# Fitting a nanobody to a mixed surface on a GIY-YIG protein

A surface that mixes hydrophobic side chains with exposed backbone poses two problems at once. A binder must cover the nonpolar groups closely, yet supply hydrogen-bond partners for the polar groups it takes out of water. The site considered here, on a GIY-YIG domain-containing protein from Paenibacillaceae, presents both problems across helix, strand and loop.

Target sequence: MDSIQFHELFDDFGLVPSYDKPAVKAYCKEQRGKRGVYAMFDQNFQCLYVGCSIDLKGRLDDHLYCNKLKGHQGEVLFVGVRYVEELDVIERKYIRELNPKLNTFRYNY

Starting nanobody: QVQLQESGGGLVQAGGSLRLSCAASGNTSKVNILGWYRQAPGKEREFVAAIDRGGSTEYADSVKGRFTISRDNAKNTVYLQMNSLKPEDTAVYYCASVNPDYWGQGTQVTVSS

All structures and binding outcomes below are computed predictions, with no experimental measurement behind them. Residues are numbered sequentially along each chain, without an antibody numbering scheme.

Initially, the nanobody's Ile33 in CDR1 rests against target Phe13, Gly14, Leu15 and Phe78. Framework residues Tyr37 and Phe47 together cover target Gln43, Phe45 and Leu77. CDR2 meets target Leu15, Tyr19 and Leu77, while CDR3 reaches the target's N-terminal segment. Each trial modifies the best design so far, called the reference, and is compared with it.

## Trial 1: N99E/P100F

With N99E/P100F in CDR3, predicted affinity rises. The binder's Asn99 only grazes target Phe6, whereas Glu99 forms backbone-to-backbone hydrogen bonds with Phe6 and His7 and lies against Phe13. Binder Phe100 adds packing on target His7, where proline has no lasting contact. Removing proline may free the loop to pair with the target backbone, although neither substitution can be credited separately. Both enter the reference.

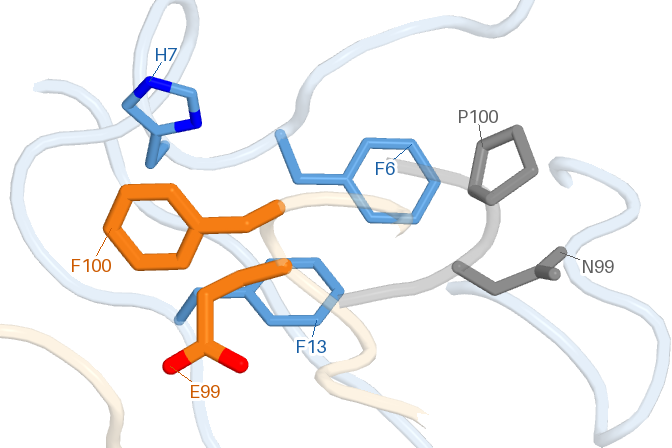
N99E/P100F near target Phe6, His7 and Phe13, with the old binder laid onto the new pose; old side chains are gray, new ones orange and target residues blue. Here and below, any dashes link polar atoms that lie close in one sampled model; a bond that most other predictions lack is treated as absent in the text.

## Trial 2: A50L

A50L ranks lower than the reference. The binder's Ala50, in CDR2, touches target Leu15, but the leucine variant yields no reliable binding geometry. Leucine matches the hydrophobic surroundings, so its extra volume is the likelier difficulty.

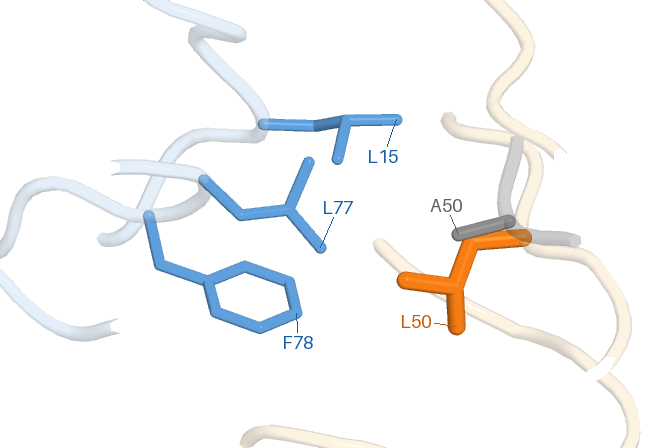
A50L with target Leu15, Leu77 and Phe78.

## Trial 3: A50R

A50R is predicted to be strongly deleterious. Again the model cannot place the binder with confidence. Where alanine offers target Leu15 a methyl group, arginine brings a long chain and a charge that is costly to bury. Both replacements suggest that space here is tight.

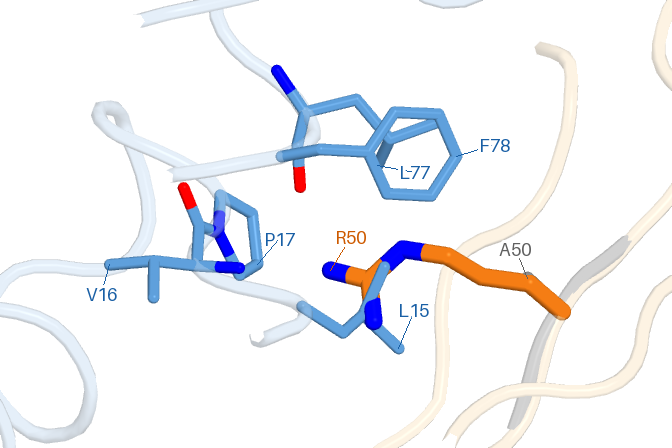
A50R laid onto the earlier design's pose, with target Leu15, Val16, Pro17, Leu77 and Phe78.

## Trial 4: I33L

Predicted affinity falls sharply with I33L. The binder's isoleucine fits against target Phe13, Gly14, Leu15 and Phe78, while the leucine variant has no dependable pose. Because the two residues are isomers, the position of the branch probably matters.

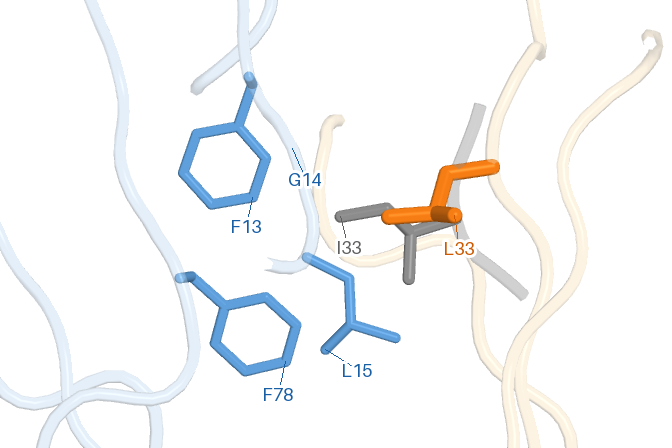
I33L with target Phe13, Gly14, Leu15 and Phe78.

## Trial 5: D101R

D101R scores above the reference and is carried forward. In CDR3, the binder's Asp101 touches and hydrogen-bonds to target Ser3. Arginine instead bonds to the backbone of target Ile4 and lies against Phe6 and Phe45, while binder Lys30 gains contact with target His7. Arginine plausibly suits this spot because it combines hydrogen-bond donors with a long side chain that can lie along aromatic rings.

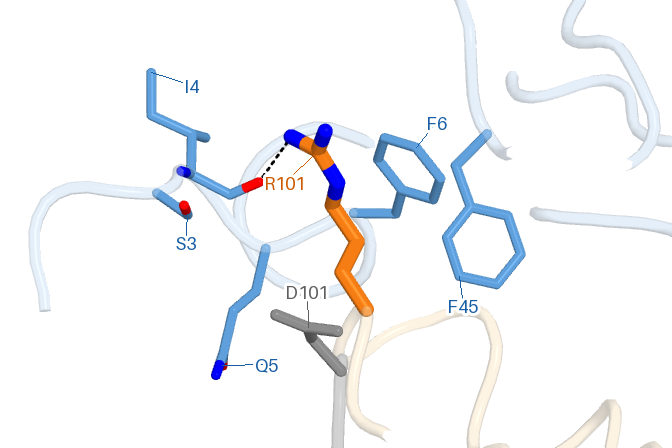
D101R with target Ser3, Ile4, Gln5, Phe6 and Phe45.

## Trial 6: I33V/I51Y

The pair I33V/I51Y is predicted to be harmful. Binder Val33 keeps all of isoleucine's partners, and CDR2 position 51 only brushes target Leu15 with either side chain. Binder Asp52 and Ser56 even gain contact with Leu15. The shorter valine may pack less fully, or tyrosine may disturb CDR2, but the contacts do not identify a cause.

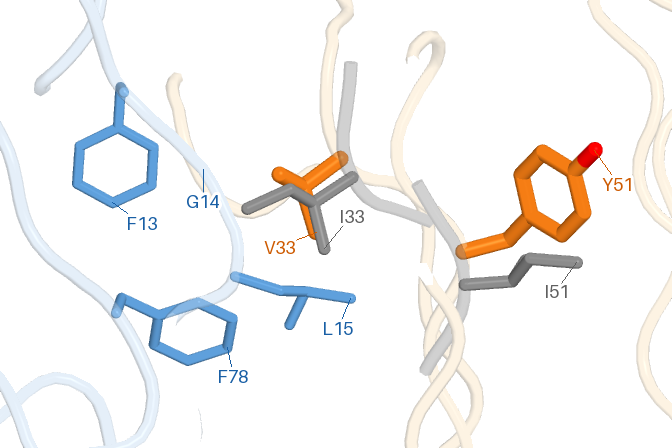
I33V/I51Y with target Phe13, Gly14, Leu15 and Phe78.

## Trial 7: N32K/F100G

N32K/F100G leaves predicted affinity about level, so the reference stands. In CDR1, Lys32 retains asparagine's hydrogen bond to the backbone of target Phe13 and adds a salt bridge to target Asp12. Binder Gly100 gives up the ring's packing on target His7. Elsewhere, binder Tyr102 gains a hydrogen bond to target Gln5, and binder Val98 loses contact with Phe13. These changes may cancel, or each may matter little.

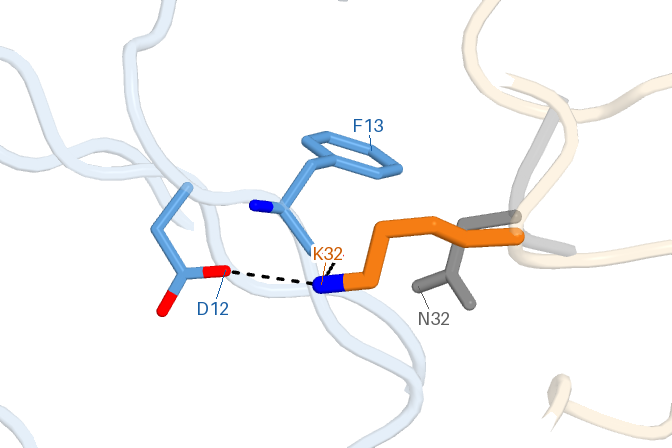
N32K with target Asp12 and Phe13.

## Trial 8: T57S/E99G

T57S/E99G scores below the reference. Position 57, in CDR2, hardly meets target Leu15 before or after. Binder Gly99 preserves the backbone bonds to target Phe6 and His7 but loses glutamate's packing on His7 and Phe13. That loss, with glycine's greater flexibility, is a reasonable explanation, though the pairing prevents firm attribution.

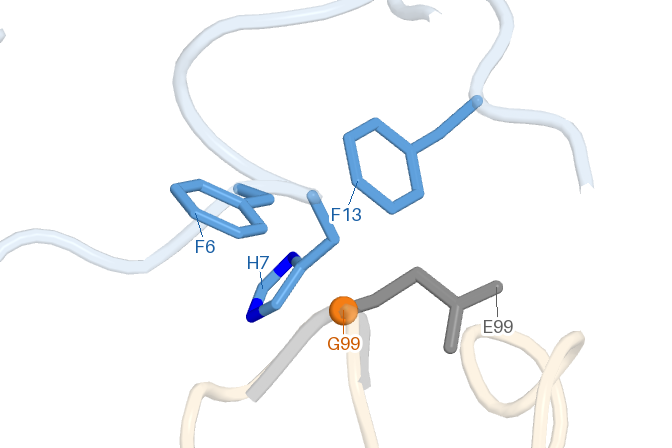
E99G with target Phe6, His7 and Phe13.

## Trial 9: I33L/S56P

I33L/S56P ranks far lower. Binder Leu33 reaches the same target residues as isoleucine, and CDR2 position 56 remains marginal to target Leu15. However, binder Asn32 loses its hydrogen bond to the backbone of target Phe13. Leucine may displace its neighbour, and proline may separately strain CDR2.

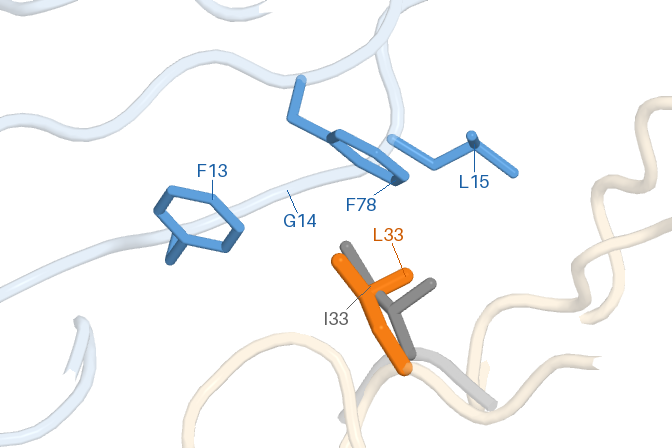
I33L with target Phe13, Gly14, Leu15 and Phe78.

## Trial 10: R101N

Predicted affinity falls with R101N. The binder's asparagine still bonds to the backbone of target Ile4 and touches Phe6, but it no longer reaches Phe45. A new backbone hydrogen bond from binder Phe100 to target Gln5 does not compensate. Arginine's advantage therefore seems to involve its reach, and perhaps its charge.

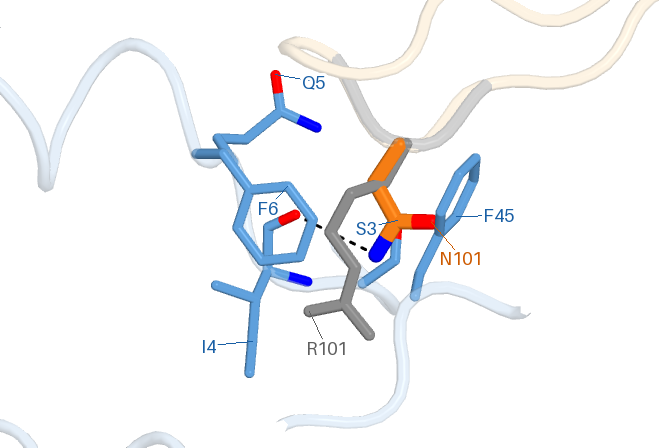
R101N with target Ser3, Ile4, Gln5, Phe6 and Phe45.

## Trial 11: I33L

I33L alone, now in the reference containing Arg101, is predicted to be deleterious. Binder Leu33 keeps target Phe13, Leu15 and Phe78 but loses Gly14, consistent with a poorer fit against the strand. The penalty is milder than in trial 9, suggesting that S56P adds a cost there.

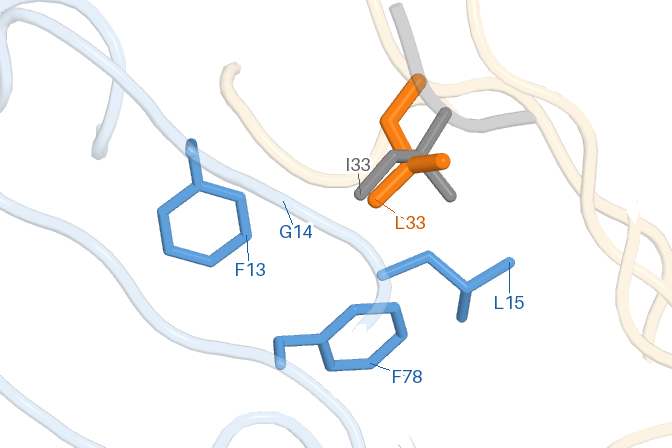
I33L with target Phe13, Gly14, Leu15 and Phe78.

## Trial 12: E58N/F100L

E58N/F100L is predicted to be neutral and is not retained. In CDR2, Glu58 lies against target Leu15, Pro17 and Leu77; asparagine drops Leu15 and adds a hydrogen bond to target Tyr19. Binder Leu100 covers target His7 as phenylalanine does. Binder Asn32 loses its bond to target Phe13, and binder Glu99 its packing on His7, so any local gain may be offset.

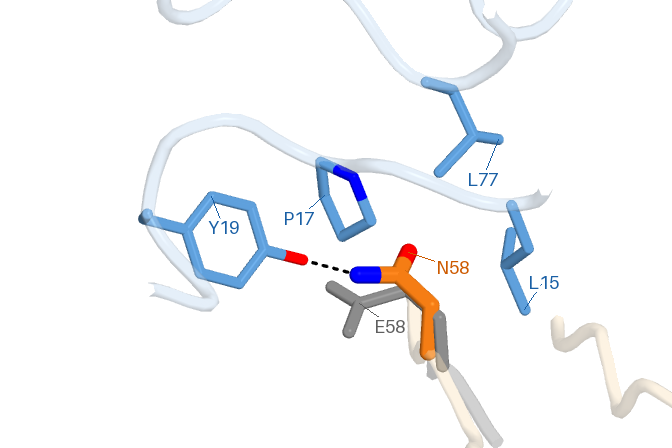
E58N with target Leu15, Pro17, Tyr19 and Leu77.

## Trial 13: F100Y

F100Y ranks level with the reference, which stays unchanged. The binder's tyrosine keeps the contact with target His7 and extends to Gln5, without apparent benefit. Taken with the glycine and leucine variants, this suggests a permissive position.

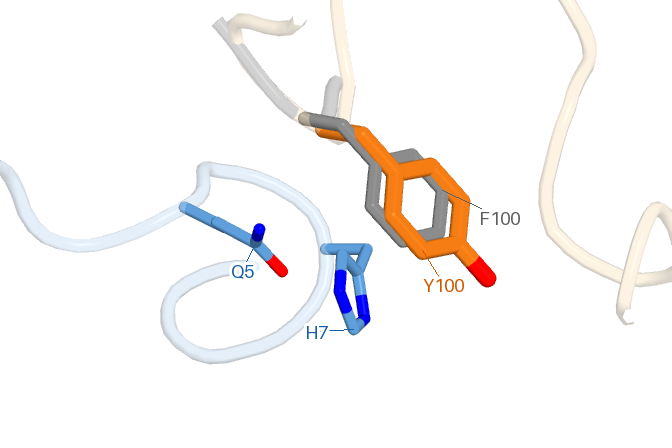
F100Y with target Gln5 and His7.

## Trial 14: E99L

With E99L, predicted affinity falls steeply. Binder Leu99 keeps the backbone bonds to target Phe6 and His7 and the packing on His7 and Phe13, and adds packing on Phe6. The contacts thus leave the loss unexplained. Glutamate's charge or slimmer shape may be important beside the histidine.

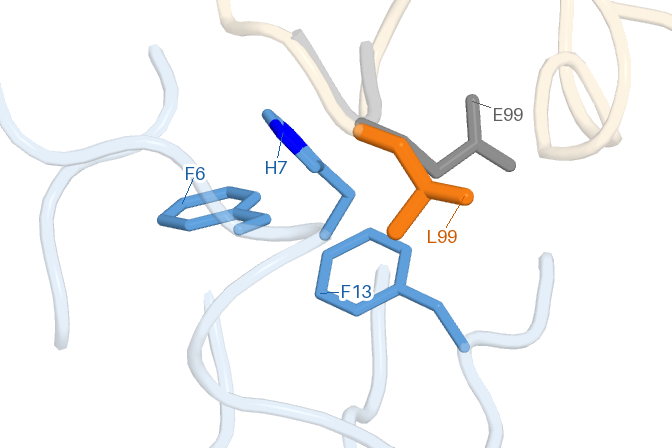
E99L with target Phe6, His7 and Phe13.

## Trial 15: E58A

E58A is predicted to be beneficial and joins the reference. Of glutamate's target partners, Leu15, Pro17 and Leu77, alanine keeps only Pro17. The neighbouring binder Tyr59 gains a backbone hydrogen bond to target Tyr19. Removing a carboxylate from a largely nonpolar patch may save the cost of stripping away its water, outweighing the lost packing.

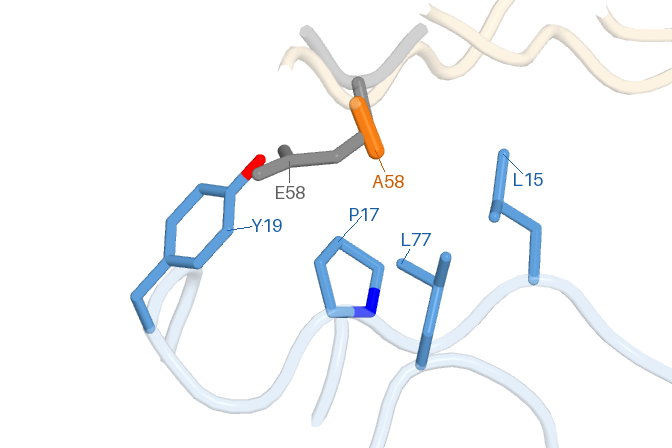
E58A with target Leu15, Pro17, Tyr19 and Leu77.

## Trial 16: K30R/A58E

K30R/A58E ranks lower. In CDR1, Arg30 keeps lysine's contact with target His7 and adds a bond to its backbone. Restored binder Glu58 spreads over target Leu15, Pro17, Tyr19 and Leu77 and hydrogen-bonds to Tyr19, but approaches the similarly charged target Asp20. The backbone bond from binder Tyr59 disappears. Given trial 15, glutamate is the likelier cause, with repulsion possibly contributing.

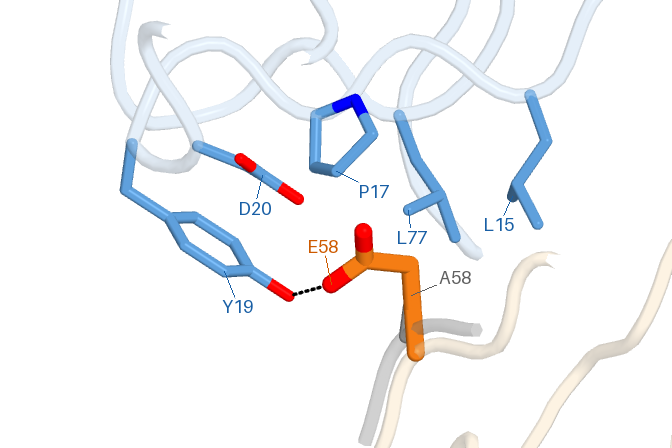
A58E with target Leu15, Pro17, Tyr19, Asp20 and Leu77.

## Trial 17: T57F

T57F is predicted to be harmless but brings no gain, and it is set aside. Like threonine, the binder's phenylalanine only skims target Leu15 and Pro17. Binder Tyr59 loses its bond to target Tyr19, which suggests that this bond is dispensable.

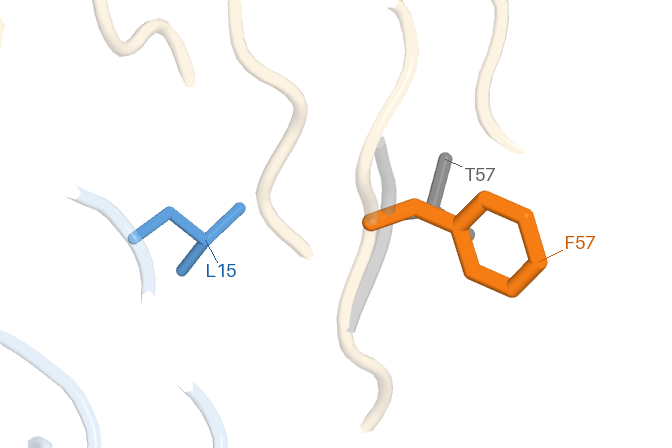
T57F with target Leu15.

## Trial 18: I33Q

I33Q scores far below the reference. Binder Gln33 retains every target partner of isoleucine and adds a hydrogen bond to the backbone of Phe13. That bond probably cannot repay the burial of an amide among target Phe13, Leu15 and Phe78. Glutamine also lacks isoleucine's branched shape.

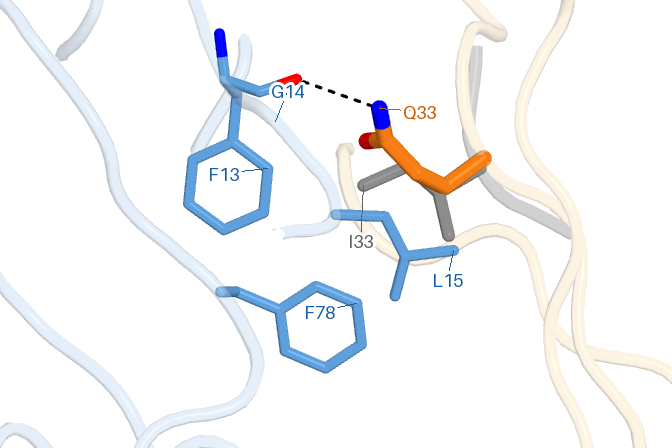
I33Q with target Phe13, Gly14, Leu15 and Phe78.

## Trial 19: A58W

Predicted affinity holds steady with A58W, and alanine remains. The binder's tryptophan extends beyond target Pro17 to Tyr19, Asp20 and Leu77, while the bond from binder Tyr59 is lost. Since very small and very large side chains fare alike, polarity seems more important here than volume.

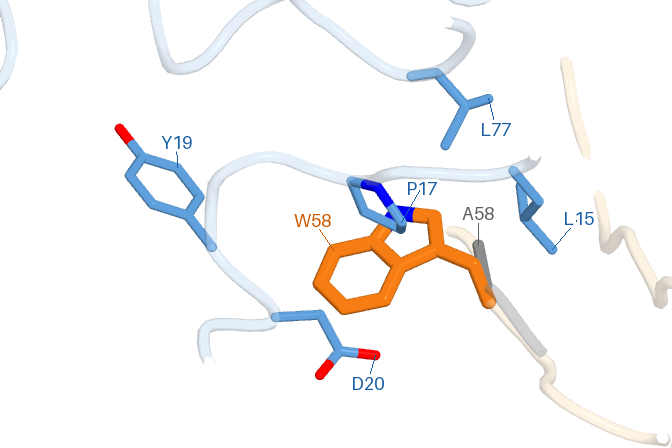
A58W with target Leu15, Pro17, Tyr19, Asp20 and Leu77.

## The resulting design

The best design is the reference from trial 15, carrying E58A/N99E/P100F/D101R. It ranks far higher than the starting nanobody, and its interface is predicted with confidence.

Final sequence: QVQLQESGGGLVQAGGSLRLSCAASGNTSKVNILGWYRQAPGKEREFVAAIDRGGSTAYADSVKGRFTISRDNAKNTVYLQMNSLKPEDTAVYYCASVEFRYWGQGTQVTVSS

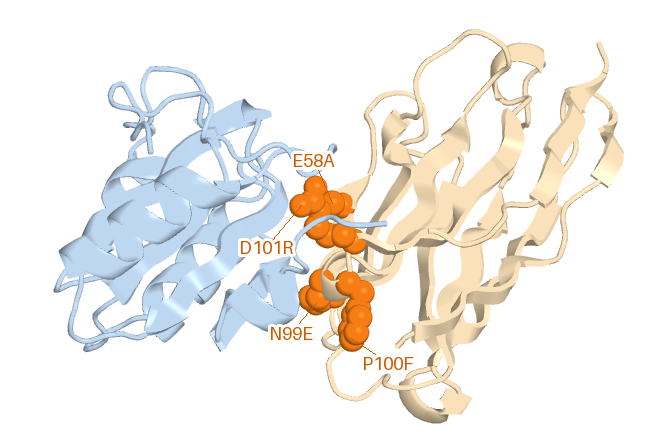
The whole final complex, with the target pale blue, the binder pale orange and side chains that differ from the start as orange spheres.

## What this target asks of a binder

The predictions favor a closely fitted hydrophobic centre. Binder position 33 does best with isoleucine against target Phe13, Gly14, Leu15 and Phe78, and position 50 with a small alanine against Leu15. Binder Tyr37, Phe47, Val98 and Trp103 extend the cover over target Phe45, Leu77 and Phe78, though their importance is untested.

Along the target's N-terminal segment, the predictions favor binder Glu99, whose backbone pairs with Phe6 and His7, and binder Arg101, which bonds to the backbone of Ile4 and lies against Phe6. Binder position 58, beside target Pro17, prefers a nonpolar residue, small or large. Positions 57 and 100 appear tolerant, although proline at 100 is not retested.

The substitutions predicted to weaken binding are bulky residues at binder position 50, leucine or glutamine at 33, leucine and probably glycine at 99, the shorter aspartate or asparagine at 101, and glutamate at 58. Extra contacts alone are a poor guide, since several variants gain them and still rank lower.